The binder covered a patch of strands and neighbouring loops on the tail completion protein gp17 from Sphingomonadaceae, where exposed hydrophobic side chains lay among several arginines. It was a 66-residue minibinder of two helices joined by a loop. All structures and binding changes described here were predicted by a computational model, and none was observed experimentally.

Target sequence: MAISAVLRDVLRDADAVQSFVAERVYRDERPQADPLPAIVIQLISDPRPLTFSGPQSLRRAWLTVECLSTSRGEADAIAETVVVEIDGRAVVERPEVESTRIIDVRNDSSRTNGALATTFRTAIDVMVWHYPSN

Starting binder sequence: HLTEEERKRDLILLEAALEIHQKIADYLLEQIFKTRGPEGRAYLKALVTVDEAMDEIVDEYERRNS

Modelled complex:
């Protein structure tokens, strides 16, 4: 299972996240016309390991978790909830995941032509140390 | 098609590159662990750049010595 799919499943299974987005946690892009709020996870980088340091090769990935809403405050609240769920190894509790670290939290918004409302985004940059699956 | 001397030189260069990469990556990771926010993200971008450059070096070595 790809590391972005592992993270999607972690967030989808978290009650606090479900209270905001229900099952609307996607990889790569939100389907057109699907409702907000939602979460989109993107894998930015996951280079192969260049040194072997254990029984399995450990990888370090950079992912973004985008928290999307028509409300600035709701996008921020979702992001705070996501940070609680994923910051630190103990919170994630997946055998594929060794550890996580929140790097940055960034805000922006977009005015979409043809849409009636602004989409607010709070994007979380996270490093995930993980073992290759399968 | 590589001579024995060329193979030895390629290996020395690869080992030097790996050592340099490890030192740079270790420094960048140390900064990432000490920093949060836009500065931490900048170190992360630099680390990704260095990792990609090293991947290219490894790929070229493997291509030449396959």
């Amino acid at each position: 299972m790809a590391i972005s799919a592992v993270l999607r499943d972690v967030l989808r299974d978290a009650d606090a996240v479900q209270s905001f987005v229900a099952e609307r946690v996607y990889r790569d892009e939100r389907p057109q016309a699907d409702p907000l709020p939602a979460i989109v996870i993107q894998l930015i980088s996951d280079p192969r390991p260049l040194t072997f340091s254990g029984p399995q090769s450990l990888r370090r990935a950079w992912l973004t978790v985008e928290c999307l809403s028509t409300s600035r405050g709701e996008a921020d609240a979702i992001a705070e909830t996501v940070v609680v769920e994923i910051d630190g190894r103990a919170v994630v509790e997946r055998p594929e995941v060794e550890s996580t670290r929140i790097i940055d939290v960034r805000n922006d918004s977009s005015r979409t032509n043809g849409a009636l409302a602004t989409t607010f985004r709070t994007a979380i940059d996270v490093m995930v140390w993980h073992y290759p699956s399968n | 098609h590589l001579t024995e001397e060329e193979r030895k030189r390629d290996l020395i260069l690869l080992e030097a590159a790996l050592e340099i990469h490890q030192k740079i990556a270790d420094y960048l990771l140390e900064q990432i662990f000490k920093t949060r926010g836009p500065e931490g993200r900048a170190y992360l971008k630099a680390l990704v750049t260095v990792d990609e450059a090293m991947d290219e070096i490894v790929d070229e070595y493997e291509r030449r010595n396959s």

Each round edited the parent sequence, meaning the best design so far, and was compared with it. Residues belong to the binder unless identified as the target's.

Round 1 made the edits K34V/R36L/D55E. K34, in the first helix, grazed target R101, the loop residue R36 paired with target D87, and D55, in the second helix, held target R48 through a salt bridge and a backbone hydrogen bond. Predicted binding was much weaker. The variant had no reliable placement on the target, so no edit could be singled out.

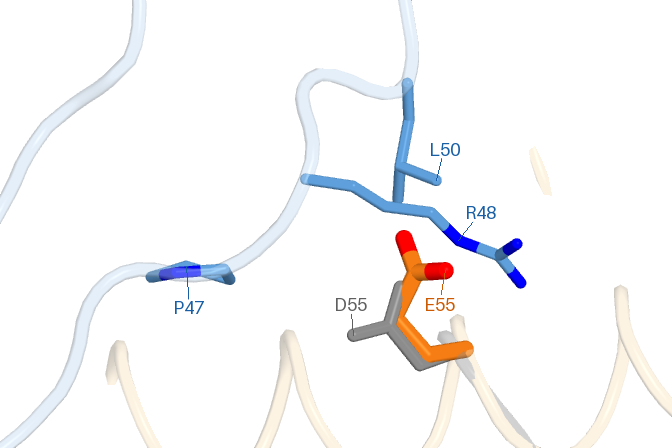
D55E overlaid on the parent pose near target P47, R48 and L50, with the old side chain gray, the new one orange and target residues blue. The close-ups each come from a single predicted structure, whose polar contacts are dashed; the text follows the consensus of the predictions, so the two can differ.

In round 2, R41N/L44V altered the second helix. R41 had lain against target W62, D104 and R106 and formed a salt bridge with target D125, while L44 had rested on target W62, I103 and M127. Predicted binding fell sharply, and no dependable complex emerged. Shortening both side chains may have sacrificed the charge pair and the hydrophobic packing together.

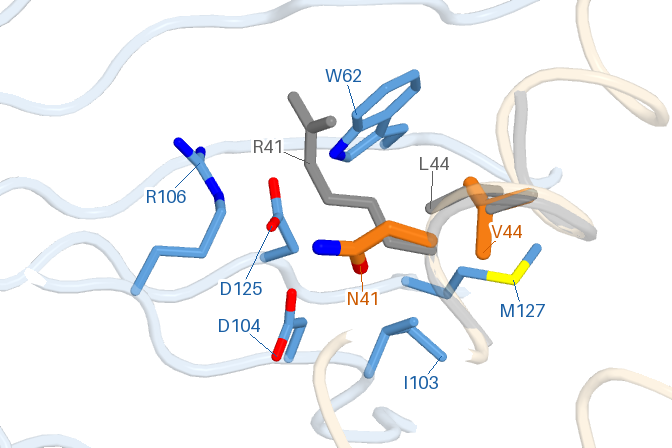
R41N/L44V overlaid on the parent pose beside target W62, I103, D125 and M127.

Round 3 tested I32Y/R36F/L44M. I32, in the first helix, shared target M127 with L44 and made a backbone hydrogen bond to target R101, near the like-charged R36. The variant was predicted to bind far more weakly. Its position was uncertain, though the two new aromatic rings may have been hard to accommodate.

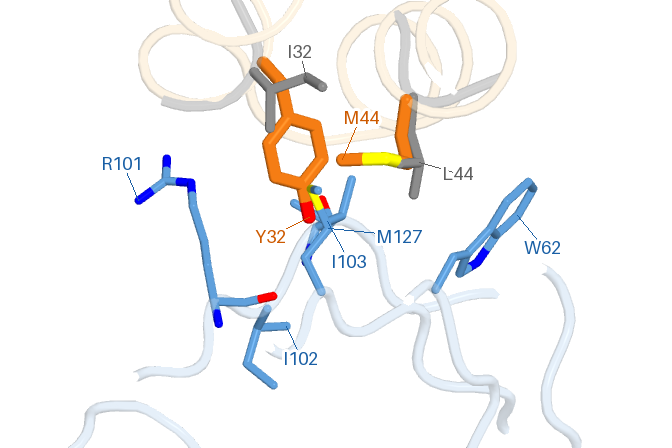
L44M and I32Y overlaid on the parent pose near target W62, R101, I103 and M127.

I32Q/L44Y/D55W/E62D, in round 4, replaced the pair on target M127, the aspartate on target R48 and a glutamate at the fringe of that arginine. Predicted binding was far weaker, with no settled pose. Polar groups at positions 32 and 44 plausibly suited the hydrophobic patch poorly.

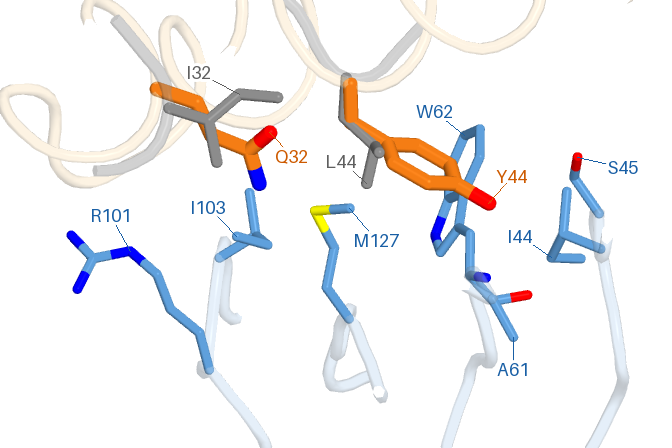
L44Y and I32Q overlaid on the parent pose near target W62, R101, I103 and M127.

Round 5 introduced L44F/L47I/D51E/D55N along the second helix. Between L44 and D55, L47 leaned on target R60, and D51 formed a salt bridge with that arginine while touching target P47. A large drop in predicted binding followed. The geometry was unreliable, but reshaping both neighbours of target R60 could have contributed.

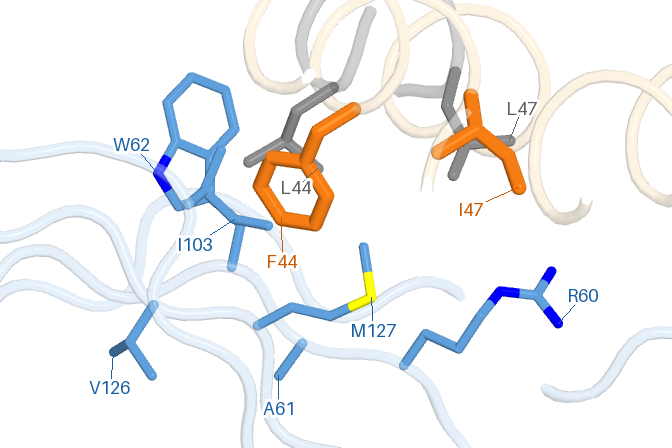
L44F and L47I with target R60, W62, I103 and M127.

Round 6 combined E30R/R36S/K45M/D55E. E30 had no lasting target contact, K45 lay on target W62, and R36 and D55 held their salt bridges to target D87 and R48. Predicted binding was essentially unchanged. R30 stayed clear, S36 brushed target I103, M45 kept target W62, and E55 met target P47 and L50 while hydrogen bonding to the backbone of target R48. The I32 hydrogen bond and a contact between V58 and target R48 disappeared. Neither salt bridge appeared essential, and D55E alone was unlikely to explain round 1.

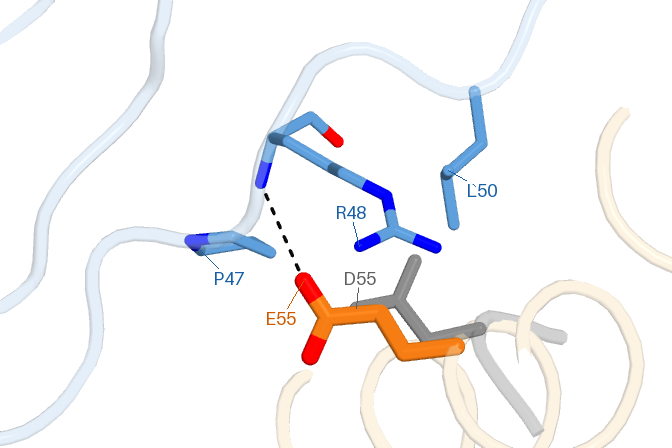
D55E with target P47, R48 and L50.

In round 7, R36E/G37S/R41S/L47F changed both arginines around the loop, the leucine on target R60, and G37, whose backbone hydrogen bonded to that of target I103. Predicted binding was much weaker, and the binder could not be placed with confidence. Glycine permits backbone angles that other residues resist, so the loop may have been strained, although R41 was lost too.

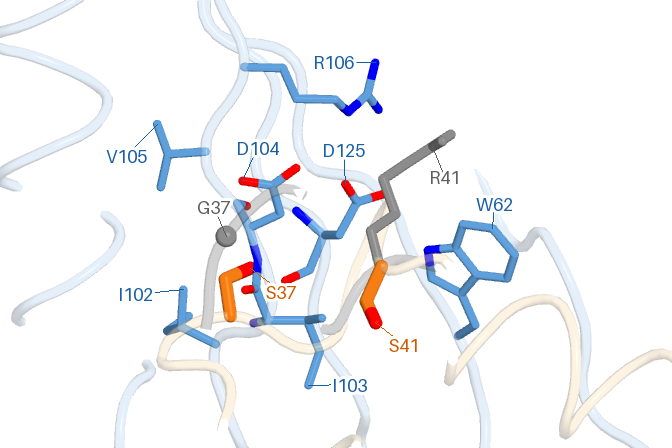
R41S and G37S overlaid on the parent pose near target I103, D104, R106 and D125.

Round 8 brought A25Y/F33L/D55E. In the first helix, A25 skimmed target R60, and F33 lay against target R101 and W129, with a backbone hydrogen bond to the arginine; D55 paired with target R48. The result was far weaker predicted binding and no credible pose. Since D55E had been tolerated, the bulk at position 25 or the missing ring at position 33 was the likelier cause.

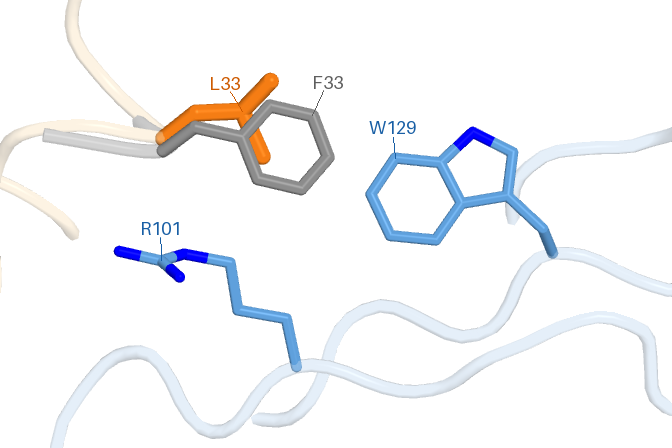
F33L with target R101 and W129.

Round 9 made V48A/D55I, replacing a second-helix valine on target S45 and W62 and the aspartate bridging to target R48. Predicted binding was stronger, and this became the parent sequence. A48 still touched target W62, and I55 settled on target P47, although R41 lost target W62 and V58 lost target R48. Hydrophobic cover for the proline may have been worth more than an exposed salt bridge, but the two edits were not separated.

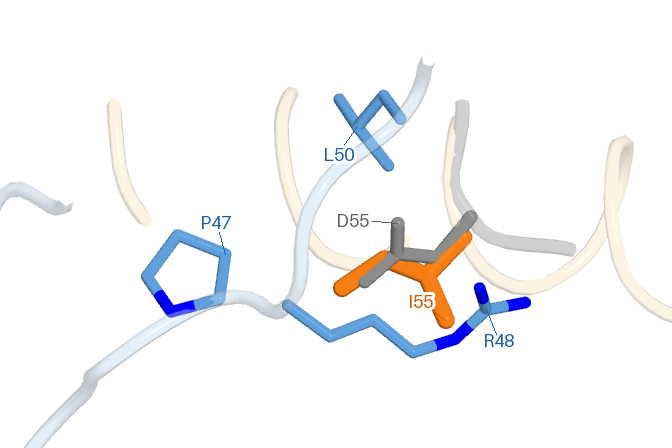
D55I with target P47, R48 and L50.

A25K/F33N/K45Y/D59N followed in round 10. A25 bordered target R60, F33 sat on target R101 and W129, K45 touched target W62, and D59, late in the second helix, paired with target R48. Predicted binding weakened greatly, leaving the pose undetermined. Possible reasons included losing the aromatic ring and putting lysine beside an arginine.

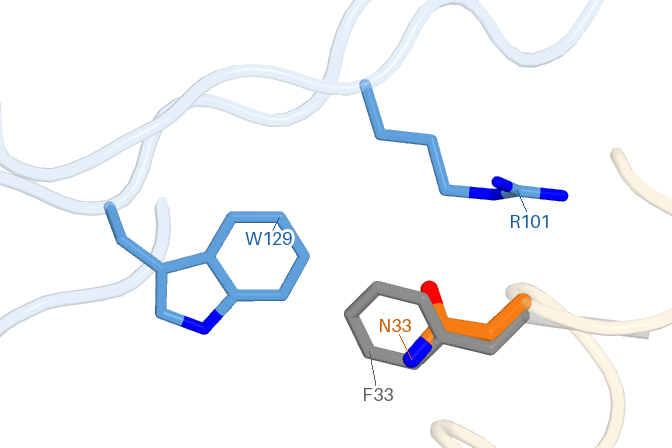
F33N overlaid on the parent pose beside target R101 and W129.

Round 11 tested R36S/L44M/A48F/I55E. R36 now hydrogen bonded to the backbone of target I102, L44 and A48 shared target W62, and I55 covered target P47. Predicted binding stayed about the same. M44 kept the leucine's partners, F48 spread over target S45, P47, R60, A61, W62 and M127, E55 touched target P47 and R48, and S36 grazed target I103. E52 gained a hydrogen bond to target S45 and R41 regained target W62, but L29 left target R60 and I32 lost its hydrogen bond. Gains on the second helix may have been offset on the first.

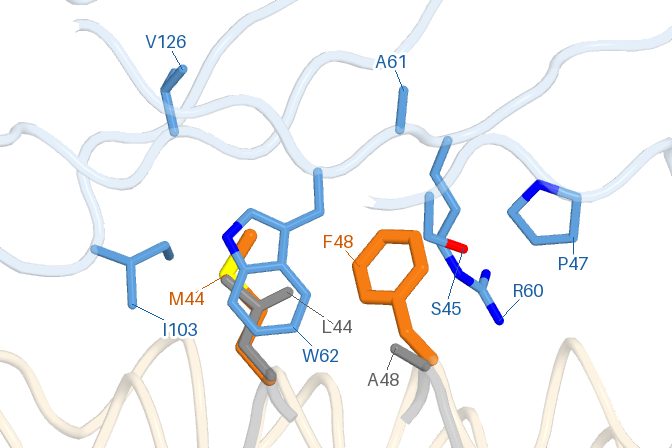
A48F and L44M with target S45, P47, R60, W62 and I103.

In round 12 the edits were H21Y/Q22E/E52K/M54A. H21, in the first helix, lightly touched target L50 and R60, M54, in the second, lay on target L50, and Q22 and E52 had no persistent partners. Predicted binding became stronger, and all four edits entered the parent sequence. Y21 rested on target L50 and hydrogen bonded to target R60, while V58 also reached target L50 and A54 hardly did. E22 grazed target T51, and K52 stayed free. Tyrosine, offering a ring to the leucine and a hydroxyl to the arginine, was a plausible but unproven source of the gain.

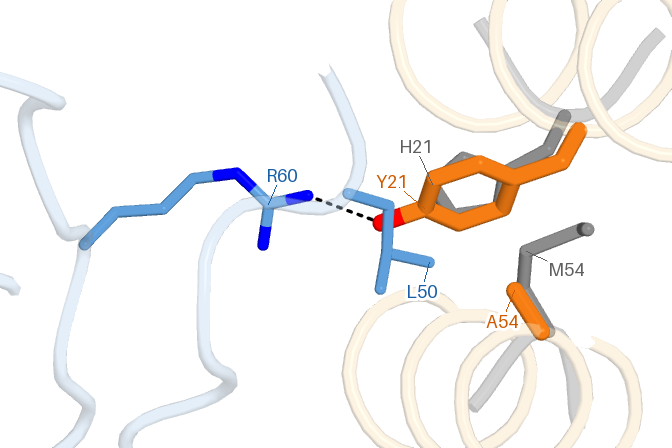
H21Y and M54A with target L50 and R60.

Round 13 applied L44V/L47E/A48N/I55D to the second-helix face that covered target W62, I103, M127, R60, P47 and L50. Binding was predicted to be much weaker. No trustworthy pose remained, probably because so much hydrophobic surface had been trimmed or made polar.

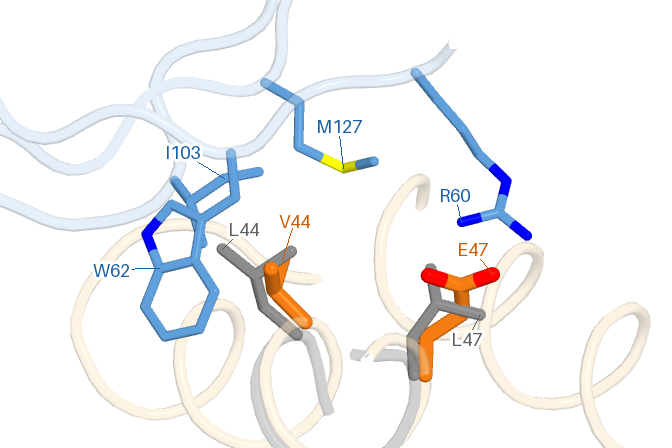
L44V and L47E overlaid on the parent pose near target R60, W62, I103 and M127.

G37Y/R41Y/E62D, in round 14, replaced the glycine bonded to target I103, the arginine paired with target D125, and E62, which now formed a salt bridge with target R48. Predicted binding dropped steeply, with no convincing placement. As in round 7, loop strain and the lost charge at position 41 could not be told apart.

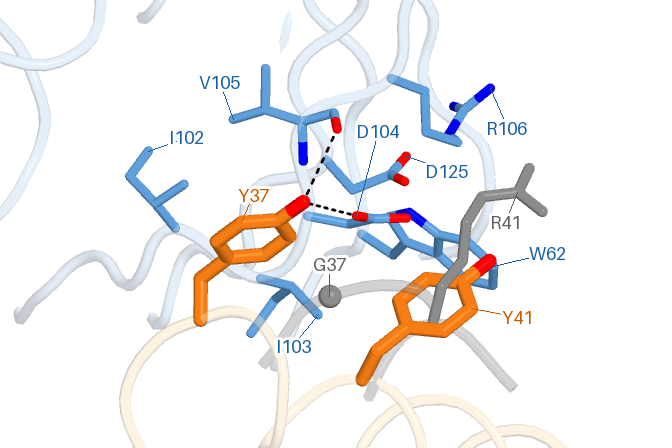
R41Y and G37Y with target I103, D104, R106 and D125.

Round 15 tried A25Q/G37L/R41D/D59E, at residues facing target R60, I103, D125 and R48, respectively. The variant had far weaker predicted binding and an unresolved pose. Besides any loop distortion, aspartate at position 41 could have been repelled by target D104 and D125.

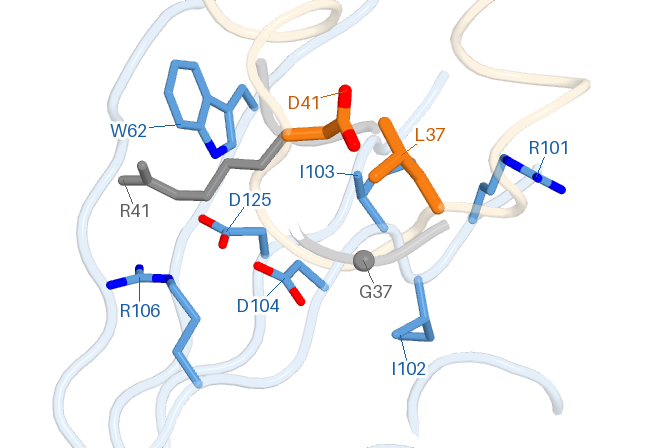
R41D and G37L overlaid on the parent pose near target I103, D104, R106 and D125.

In round 16, G40L/K45N changed a second-helix glycine just touching target I103 and the lysine on target W62. Predicted binding was much weaker, although the model still placed the binder. L40 pressed on target I103 and D104, and R41 gained a salt bridge to the latter, but N45 scarcely reached target W62 and I32 lost both target M127 and R101. The leucine may have wedged the first helix away, while asparagine seemed too short to cover the tryptophan.

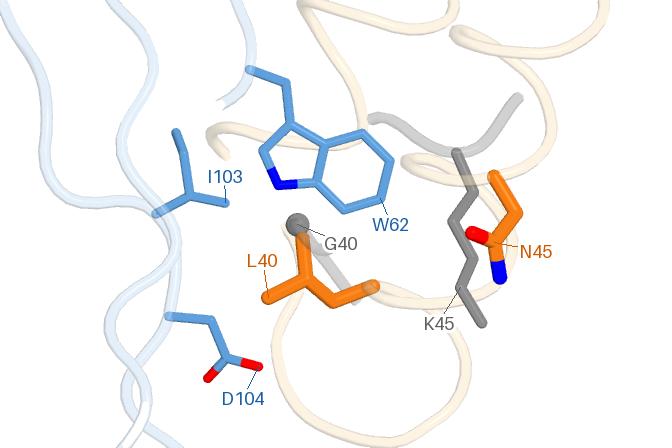
G40L/K45N with target W62, I103 and D104.

Round 17 made R36S/K45M, replacing the arginine near target R101 and I102 and the lysine on target W62. There was no appreciable change in predicted binding. S36 gave up the hydrogen bond to target I102 and brushed target I103, while M45 kept target W62. Position 45 therefore seemed to contribute through its long carbon chain more than its charge.

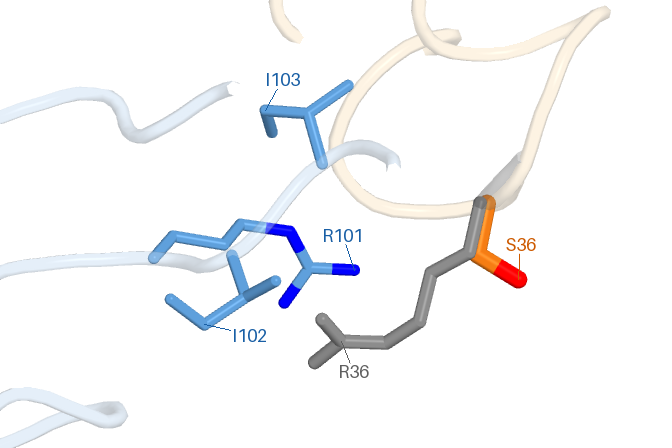
R36S with target R101, I102 and I103.

Round 18 introduced I32L/F33W/G40K, where the old residues met target M127, R101, W129 and I103. Predicted binding was far weaker, and the complex was poorly defined. The first two edits preserved hydrophobic character, so altered shape or the long lysine at position 40 may have been responsible.

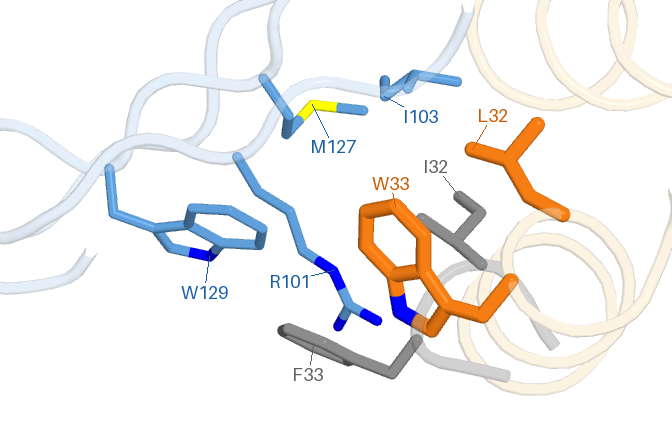
F33W and I32L with target R101, I103, M127 and W129.

Round 19 tested E4P/A25V/G40A. E4, early in the first helix, had no stable target contact, while A25 and G40 skimmed target R60 and I103. Predicted binding was stronger, and the edits were kept. P4 stayed off the target, and V25 and A40 touched it as lightly as their predecessors, so contacts did not explain the gain. Alanine in place of glycine may have stabilized the second helix.

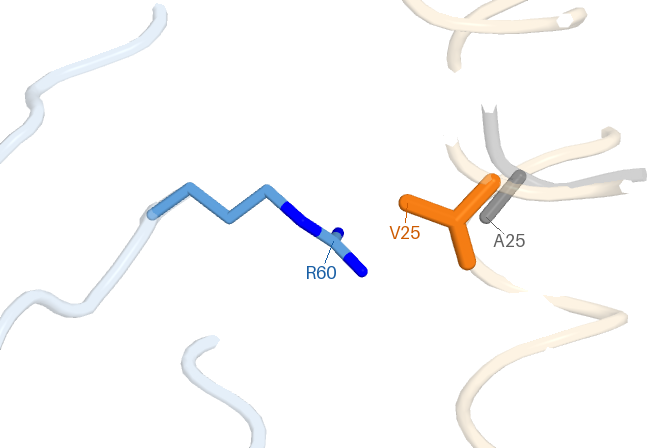
A25V beside target R60.

That variant was the best overall, with a confidently modelled interface and much stronger predicted binding than the starting design. It carried E4P/H21Y/Q22E/A25V/G40A/V48A/E52K/M54A/D55I.

Final binder sequence: HLTPEERKRDLILLEAALEIYEKIVDYLLEQIFKTRGPEARAYLKALATVDKAAIEIVDEYERRNS

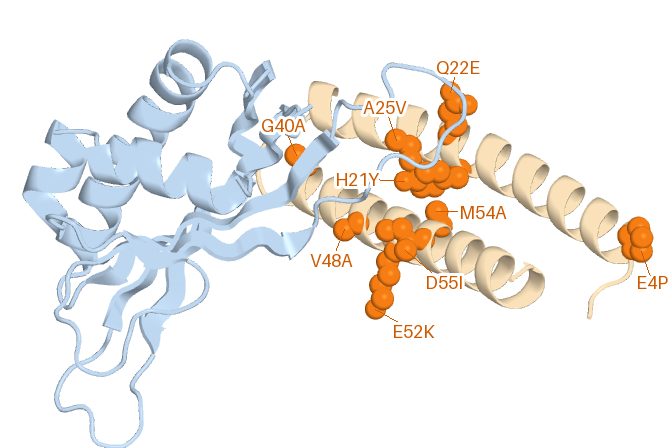
The whole final complex, with the target pale blue, the binder pale orange and the side chains that differ from the start as orange spheres.

Taken together, the predictions favored hydrophobic cover of target W62, I103 and M127 by I32 and L44, with methionine tolerated once at position 44 and a long lysine or methionine at 45. They favored keeping F33 on target R101 and W129, G37 against the backbone of target I103, R41 paired with target D125, and L47 and D51 at target R60. Around target P47 and L50, the designs with stronger predicted binding used isoleucine at 55, then added a tyrosine at 21 that also bonded to target R60. Position 36 accepted serine, and position 48 accepted phenylalanine as well as alanine, though without a gain.

The predictions disfavored side chains much larger than valine at 25 or alanine at 40, polar replacements on the hydrophobic face, and every tested substitution of I32, F33, G37, R41, L47 or D51. Because edits always came in groups, each of these preferences remained an inference.